# A nanobody meets a bacterial DUF2237 protein

The target was a bacterial DUF2237 domain-containing protein: MTTATNVLGTPLAPCCTSPMTGFYRDGCCNTGAGDMGVHVVCAQMTPEFLAFTKAQGNDLSTPMPAFQFPGLKPGDRWCLCAPRWQEALEAGVAPPVILDATHASAVEHVSLADLKNYAL

The starting nanobody, numbered sequentially along its chain, was: QVQLQESGGGLVQPGGSLRLSCAASGLPNIDNYMSWYRQAPGKERELVATTFNYGGRTQYADSVKGRFTISRDNAKNTVSLQMNSLKPEDTAVYYCNLILSLQGLKEEYWGQGTQVTVSS

Co-folded model of the target and the binder:
Amino acid sequence: MTTATNVLGTPLAPCCTSPMTGFYRDGCCNTGAGDMGVHVVCAQMTPEFLAFTKAQGNDLSTPMPAFQFPGLKPGDRWCLCAPRWQEALEAGVAPPVILDATHASAVEHVSLADLKNYAL
Amino acid sequence: QVQLQESGGGLVQPGGSLRLSCAASGLPNIDNYMSWYRQAPGKERELVATTFNYGGRTQYADSVKGRFTISRDNAKNTVSLQMNSLKPEDTAVYYCNLILSLQGLKEEYWGQGTQVTVSS
């Protein structure tokens, strides 16, 4: 949305359009009342995070062709569920984040200091 | 292939309680929302309660807050709805719903429904 802000208080930048990400599939980590997963953290995938989150029940790496989801690879950017980013942080495998593309509401679930420590 | 099966519906007096259950089979290893919807005759289907598979997040319709509790057992891929203090206006077919957390994709699944009737 044109009024959305990131965790730094500036306009929310796009996260990734290839693959197209975001709760609204517009490339931005926007959110709204229906986004119960709080997909607001723009993160760059790593092999360690993808393996970890798959083991925790959230497999983002295996292609799902029936859903036009090719699976994420290391280096891909994606709007992650904020609690899942926090889970990875506590396990020592949090992926790097793009602060300009991380929605301001992320701080309701994860600390800004932690996000800054993992900023690209 | 994902399939959802509801159980626990029935006839109950006003003020009574019921517990609905929904078992998911064929569920891919990815984050998802499980919800209860209801539809009374001649009315639109309405959301009753939603839960996300990670972090204990829940959301309720205003008309059921404080009376209904959604809970989830991820090991068994089941979601339950504890319905207390039932009123005649709660009479409806209750549907289990599942949406994969693939960010705005309409990959959702519905059960066949279970009838709840609140009547003297």

Every structure and binding effect described here was predicted by computer rather than measured.

## Around the three CDR loops

The first mutant, p.Asn29Arg + p.Tyr54Asp, scored level with the starting design, which remained the incumbent. In CDR1, Arg29 kept the hydrogen bonds to the backbone of target Lys54 and Asp59 but stopped packing against Gly57 and Asp59. In CDR2, Tyr54 had lain across the target's helical Pro83, Arg84 and Glu87, whereas Asp54 reached only Arg84. Attraction to that arginine may have offset the lost surface.

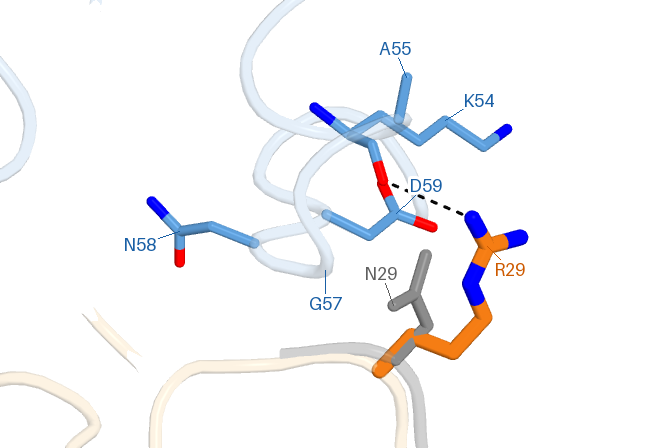
The p.Asn29Arg substitution, with the old side chain in gray, the new one in orange, and target residues including Lys54, Gly57 and Asp59 in blue. These views use one predicted model apiece and draw its polar contacts as dashes; the text goes by what most predictions agree on, which may be fewer bonds.

The pair p.Asp31Gln + p.Leu102Phe was predicted to bind far more weakly. Asp31 in CDR1 had formed a salt bridge with target Arg84, and Leu102 in CDR3 had nestled against target Met64, Phe67 and Phe69. The mutant could not be placed reliably, so the missing charge, the bulkier ring or both could have been responsible.

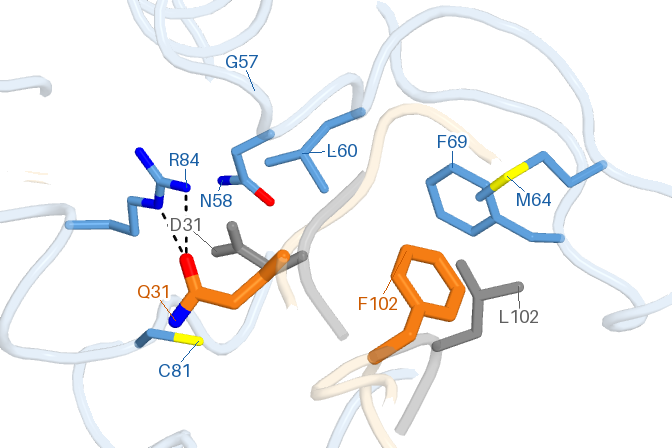
Substitutions p.Asp31Gln + p.Leu102Phe with target Asn58, Met64, Phe69 and Arg84.

In CDR3, p.Leu105Met + p.Tyr109His left the score essentially unchanged. Met105 preserved leucine's contact with target Phe67 and also reached Gln68, while His109 gave up tyrosine's contact with Phe67. Either the changes balanced or neither mattered much.

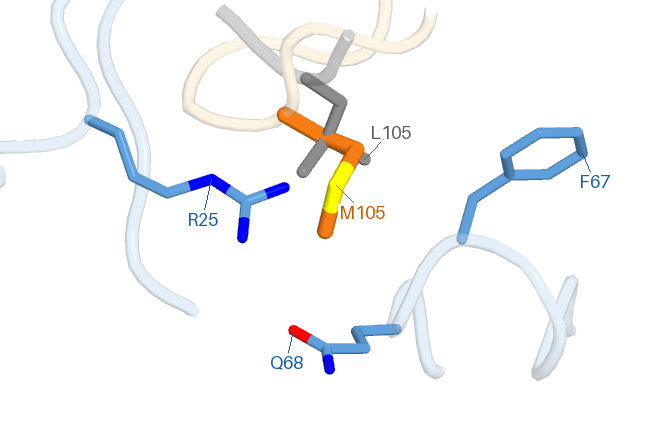
The p.Leu105Met site beside target Arg25, Phe67 and Gln68.

The CDR1 mutant p.Asp31Arg + p.Tyr33Lys was strongly disfavored by the calculation and yielded no trustworthy binding mode. It removed both the acidic partner of target Arg84 and the ring that had covered target Met36 and Gly37. Repulsion between the arginines was a plausible cause, although the lysine's effect could not be separated out.

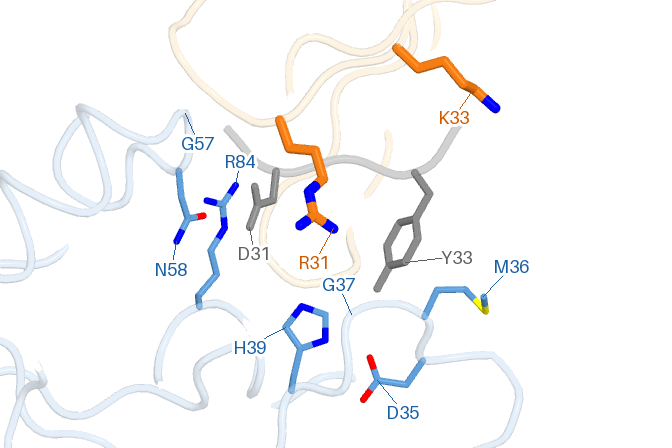
Substitutions p.Asp31Arg + p.Tyr33Lys with target Met36, Gly37, Asn58 and Arg84.

Combining p.Tyr54Ile + p.Leu102Glu + p.Gly104Asn brought neither a predicted gain nor a loss. Ile54 covered the same helical residues as tyrosine, suggesting that a ring was not essential there. Glu102 kept its backbone bond to target Arg25 and traded hydrophobic packing for a hydrogen bond to Trp78. Asn104 lost glycine's backbone bond to target Phe23 and only grazed Arg25.

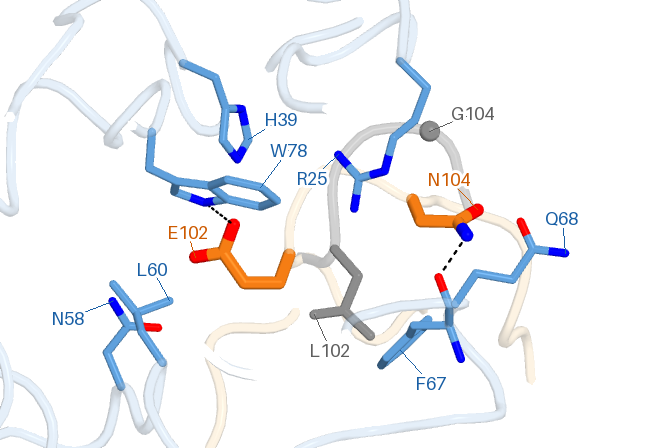
Substitutions p.Leu102Glu + p.Gly104Asn near target Arg25, Phe67 and Trp78.

## The CDR1 and CDR2 face

With p.Phe52Tyr + p.Asn53Phe in CDR2, the score again held steady. Phe52 had rested on target Gly37 and Cys81, but Tyr52 merely brushed Met36. Phe53 packed against target Gly57 and Arg84, where asparagine had hardly reached the arginine. That added surface may have compensated for losses that also included binder Asp31's contacts with target Asn58.

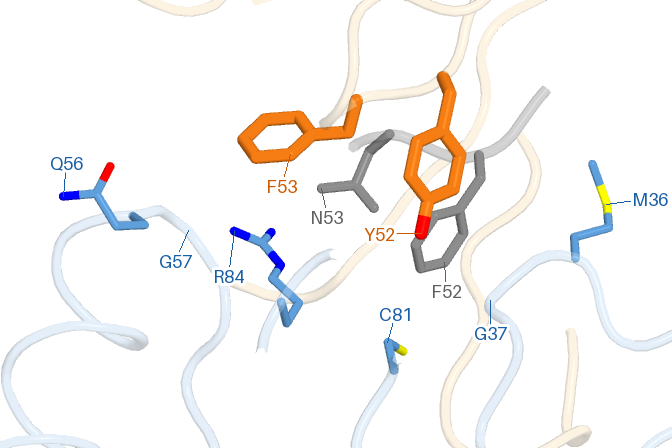
Substitutions p.Phe52Tyr + p.Asn53Phe among target Met36, Gly37, Gly57, Cys81 and Arg84.

The mutant p.Pro28Arg + p.Ile30Ala + p.Glu107Leu scored on a par with the incumbent. In CDR1, Arg28 still met target Met64, and Ala30 retained the bond to target Gly57, a backbone interaction that needs no particular side chain. In CDR3, Leu107 lay against target Phe67 as glutamate had.

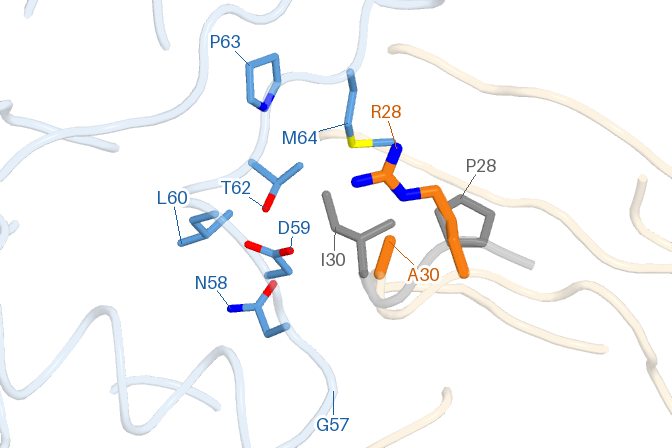
Substitutions p.Pro28Arg + p.Ile30Ala along target Gly57, Asp59, Leu60 and Met64.

For p.Asn29Asp + p.Arg57His, the result was a predicted loss. Asp29 retained only its backbone bond to target Asp59, and may have suffered from bringing like charges together. In CDR2, His57 lost arginine's hydrogen bond to the backbone of target Met36 and just skimmed Pro83. Either substitution could have carried the cost.

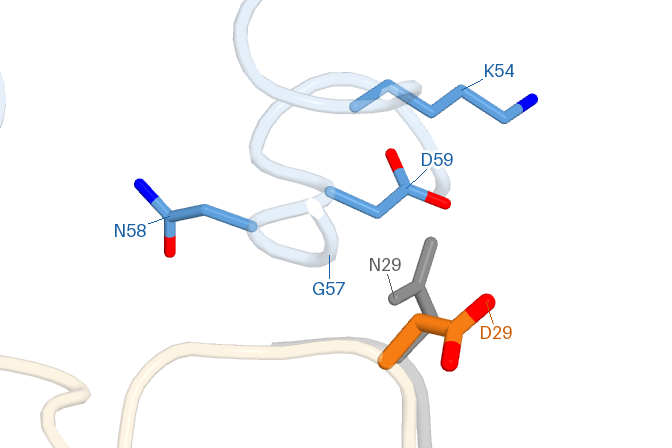
The p.Asn29Asp site with target Lys54, Gly57, Asn58 and Asp59.

The calculation was indifferent to p.Tyr33Leu + p.Tyr54Phe. Leu33 stayed against target Met36 but lost the packing and hydrogen bond to Gly37, while Phe54 still spanned target Pro83, Arg84 and Glu87. Nonpolar bulk without a hydroxyl seemed sufficient at both positions.

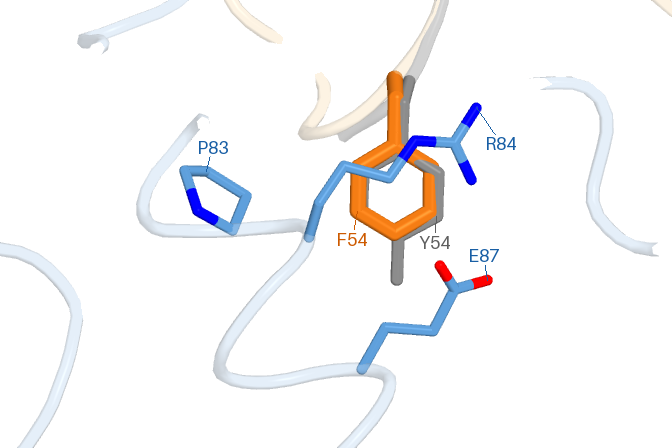
The p.Tyr54Phe site facing target Pro83, Arg84 and Glu87.

## The CDR3 tip and its neighboring loops

The mutant p.Asn53Asp + p.Tyr54Phe + p.Gln103Gly scored about the same as the incumbent. Gln103 in CDR3 had hydrogen-bonded to target Thr21, Gly22, Arg25 and Cys79 and packed among Phe23, His39 and Trp78. Glycine replaced all this with a backbone bond to target Phe23. Phe54 kept the helix contacts, and Asp53 found no lasting partner. The contacts did not explain why that network was dispensable.

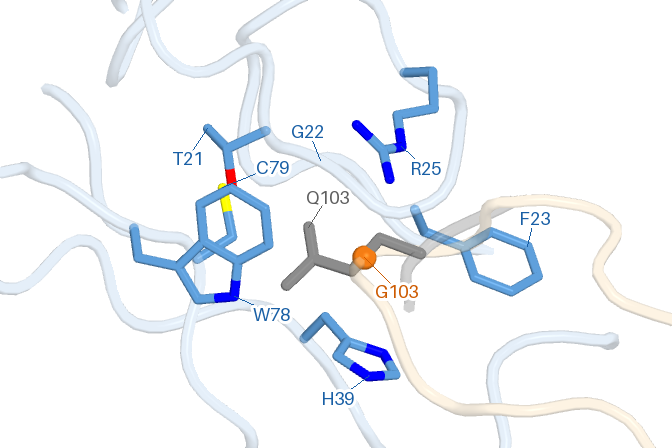
The p.Gln103Gly site amid target Thr21, Gly22, Phe23, His39 and Trp78.

On its own, p.Leu102Gln made no clear difference to predicted binding. Leucine's backbone bond to target Arg25 and its packing with Met64, Phe67 and Phe69 gave way to contacts with His39 and Trp78. As with glutamate, a flexible polar side chain appeared able to find other partners.

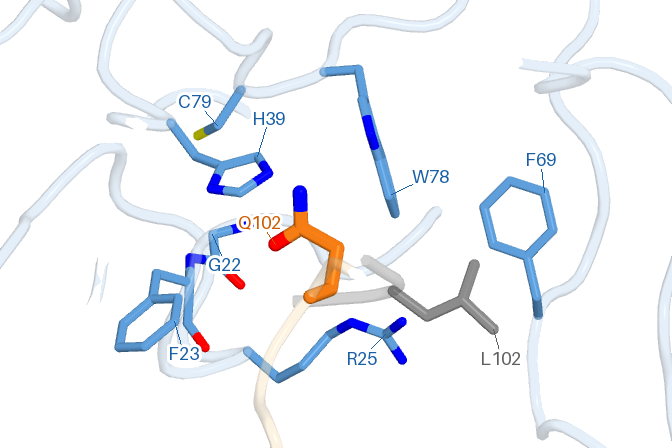
The p.Leu102Gln site with target Arg25, His39, Phe69 and Trp78.

Farther along CDR3, p.Leu105Ala was also neutral by the score. Leucine had leaned on target Phe67, whereas the short alanine made only glancing contact with it and Arg25. The leucine's packing probably contributed little.

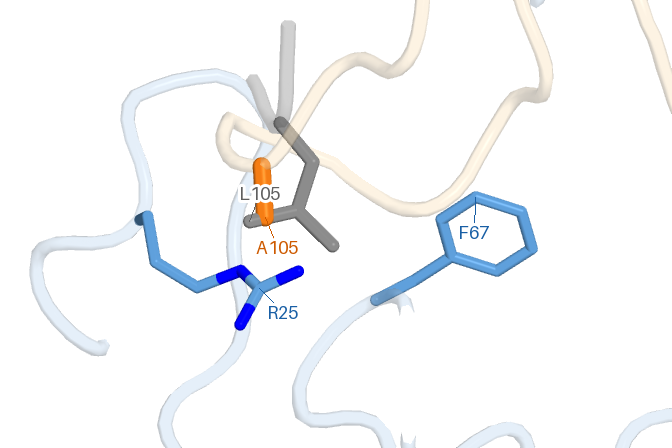
The p.Leu105Ala site near target Arg25 and Phe67.

Altering all three loops with p.Ile30Arg + p.Phe52Tyr + p.Gln103His gave a mutant that scored below the incumbent. No dependable complex emerged to show what became of the old contacts, including binder Ile30's with target Gly57 and binder Gln103's around target His39. Because Tyr52 had been tolerated in another combination, suspicion fell more on the charge at 30 or the ring at 103, but neither was isolated.

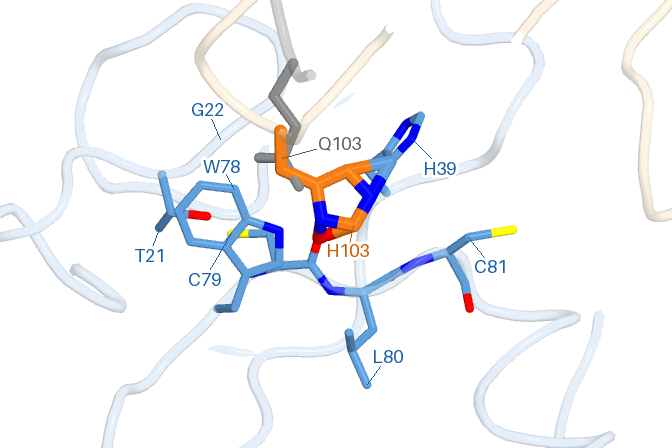
The p.Gln103His site among target Thr21, His39, Trp78 and Cys79.

The mutant p.Asn29Val + p.Leu102Val + p.Lys106Thr was predicted to bind more tightly and became the incumbent. Val29 lost the hydrogen bond to target Lys54 but kept the backbone bond to Asp59 and the packing against Gly57 and Asp59. Val102 held on to target Arg25, Phe67 and Phe69 while releasing Met64. Thr106 in CDR3 lightly touched target Phe67, where lysine had had no stable partner.

Elsewhere, binder Ile30 gained contact with target Phe67, and binder Phe52 with target Met36. The compact valines may have let the loops settle differently, but no substitution could be credited alone.

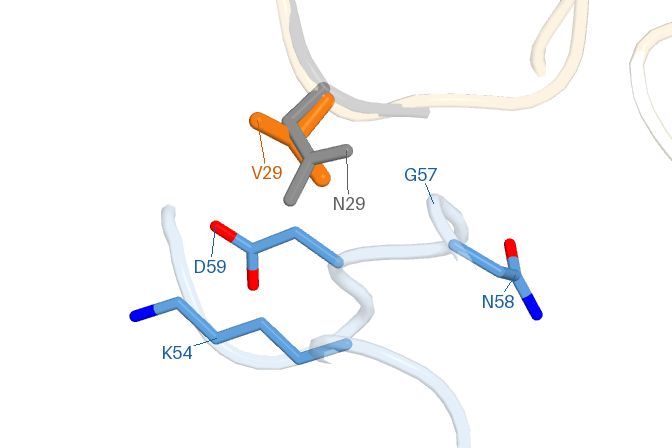
The p.Asn29Val site beside target Lys54, Gly57, Asn58 and Asp59.

## The flanks of CDR3 and CDR2

On that background, p.Tyr109Leu was favored by the calculation and was carried forward. Neither side chain at this position, at the end of CDR3, had a persistent target contact in the comparison, yet the nanobody shifted. Binder Asp31 regained its backbone bond and packing with target Asn58, and binder Ile30 met target Asp59, while binder Ile30 and Val102 both left target Phe67. The benefit therefore seemed indirect, perhaps arising from how the loops were seated.

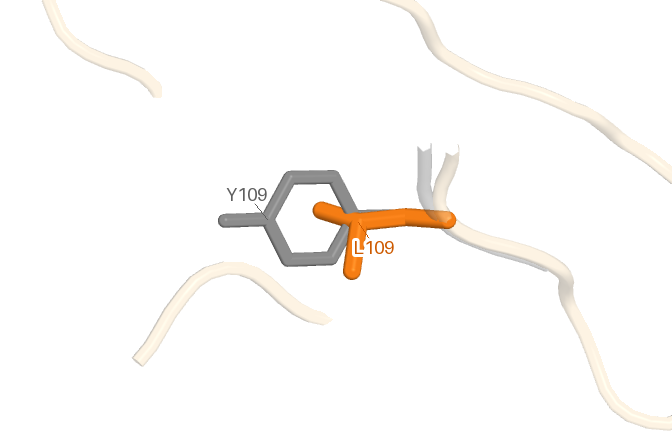
The p.Tyr109Leu site, with the old binder laid onto the new pose and no target residue near enough to draw.

Adding p.Arg57Ser + p.Glu107Pro produced a predicted gain, and both substitutions joined the incumbent. Binder Arg57 had by then been packing against target Met36 and Val38 and hydrogen-bonding to target His109; serine kept only Met36. Pro107 lost glutamate's faint contact with target Phe67 and Gln68. These losses did not explain the gain, though proline's restricted backbone might have steadied CDR3.

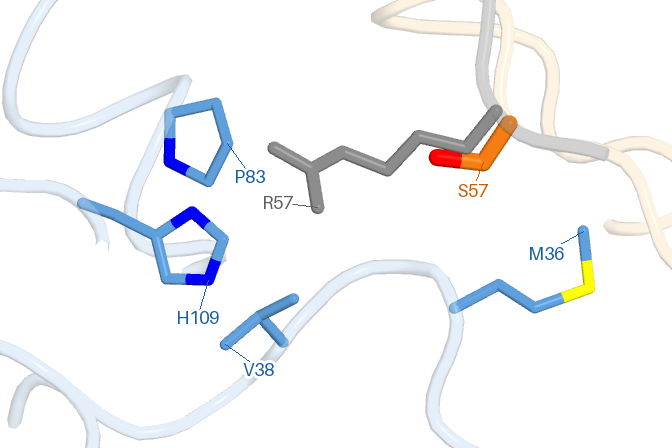
The p.Arg57Ser site with target Met36, Val38, Pro83 and His109.

## Facing the target's Arg84 helix and Phe67 loop

Tried alone on this incumbent, p.Tyr54Asp was far inferior by the score. Tyr54 had covered target Pro83, Arg84 and Glu87 and hydrogen-bonded to Glu87, whereas aspartate made no sustained contact. In the first mutant, where it was tolerated alongside p.Asn29Arg, Asp54 had still reached target Arg84. Its cost apparently depended on the surrounding sequence and pose.

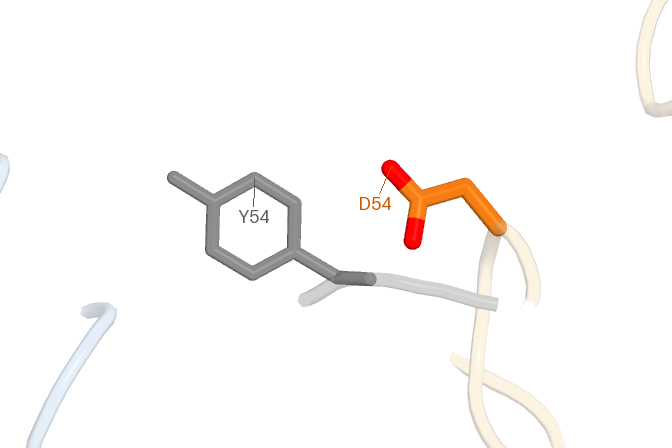
The p.Tyr54Asp site, with the old binder laid onto the new pose and no target residue within drawing distance.

The pair p.Asn53Gln + p.Gln103Tyr brought a large predicted loss, and its position on the target was uncertain. In the incumbent, Asn53 only grazed target Arg84, and Gln103 had left its original network to rest on target Phe67. Since glycine had been tolerated at 103 while histidine and tyrosine both appeared in disfavored mutants, a ring may fit poorly there, although other substitutions accompanied each.

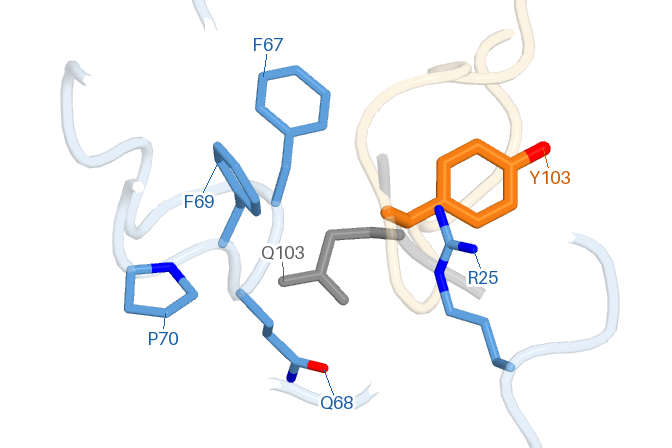
The p.Gln103Tyr site, with the mutant laid onto the earlier design's pose near target Arg25, Phe67, Gln68 and Phe69.

The single substitution p.Asp31Asn scored far below the incumbent. Asp31 had packed against target Asn58, hydrogen-bonded to it through backbone and side chain, and formed the salt bridge with Arg84. Asparagine is nearly the same size but uncharged, and with it no convincing complex was found. This pointed to the negative charge as the key property, consistent with the earlier glutamine and arginine mutants.

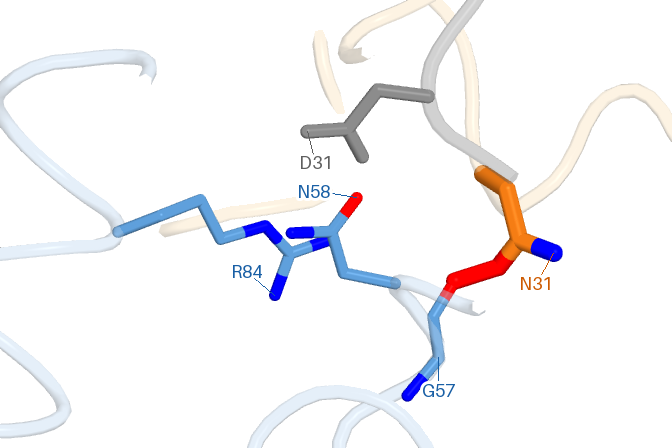
The p.Asp31Asn site with target Gly57, Asn58 and Arg84.

## The interface as a whole

The best design carried p.Asn29Val + p.Arg57Ser + p.Leu102Val + p.Lys106Thr + p.Glu107Pro + p.Tyr109Leu. It scored far above the starting nanobody, and its interface was predicted with moderate confidence.

Its sequence was: QVQLQESGGGLVQPGGSLRLSCAASGLPVIDNYMSWYRQAPGKERELVATTFNYGGSTQYADSVKGRFTISRDNAKNTVSLQMNSLKPEDTAVYYCNLILSVQGLTPELWGQGTQVTVSS

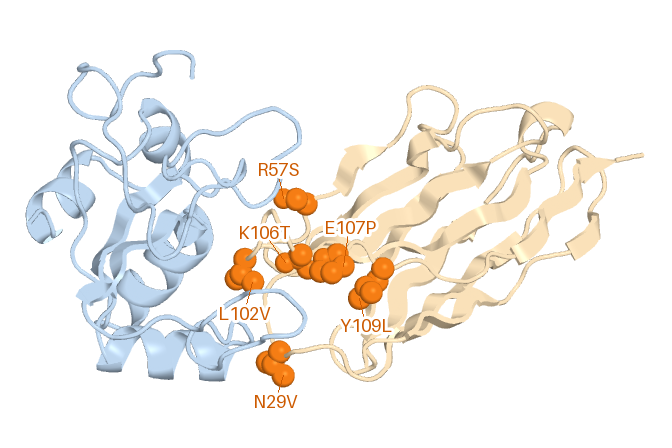
The whole final complex, with the target in pale blue, the binder in pale orange and side chains that differ from the start as orange spheres.

Above all, the predictions favored an aspartate at binder position 31, facing target Asn58 and Arg84. They also favored a large, mostly nonpolar side chain at 54 across the target's Pro83, Arg84 and Glu87: tyrosine in the best design, with phenylalanine and isoleucine tolerated earlier. Binder Tyr33 and Phe52 supplied hydrophobic cover for target Met36, joined by binder Thr50, Ser57 and Gln59.

Binder positions 29 and 30 held target Asp59 and Gly57 through backbone hydrogen bonds, with valine and isoleucine adding nonpolar packing. In CDR3, Leu100, Val102 and Leu109 ended up against the target's hydrophobic Met64, Phe67, Phe69 and Trp78. Leucine was preferred to tyrosine at 109, while 102 and 105 accepted varied side chains.

The predictions argued against neutralizing or reversing the charge at binder position 31 and, in the final pose, against aspartate at 54. More tentatively, because they appeared only in combinations, they discouraged rings at 102 or 103, aspartate at 29, histidine at 57, and positive charges at 30 or 33.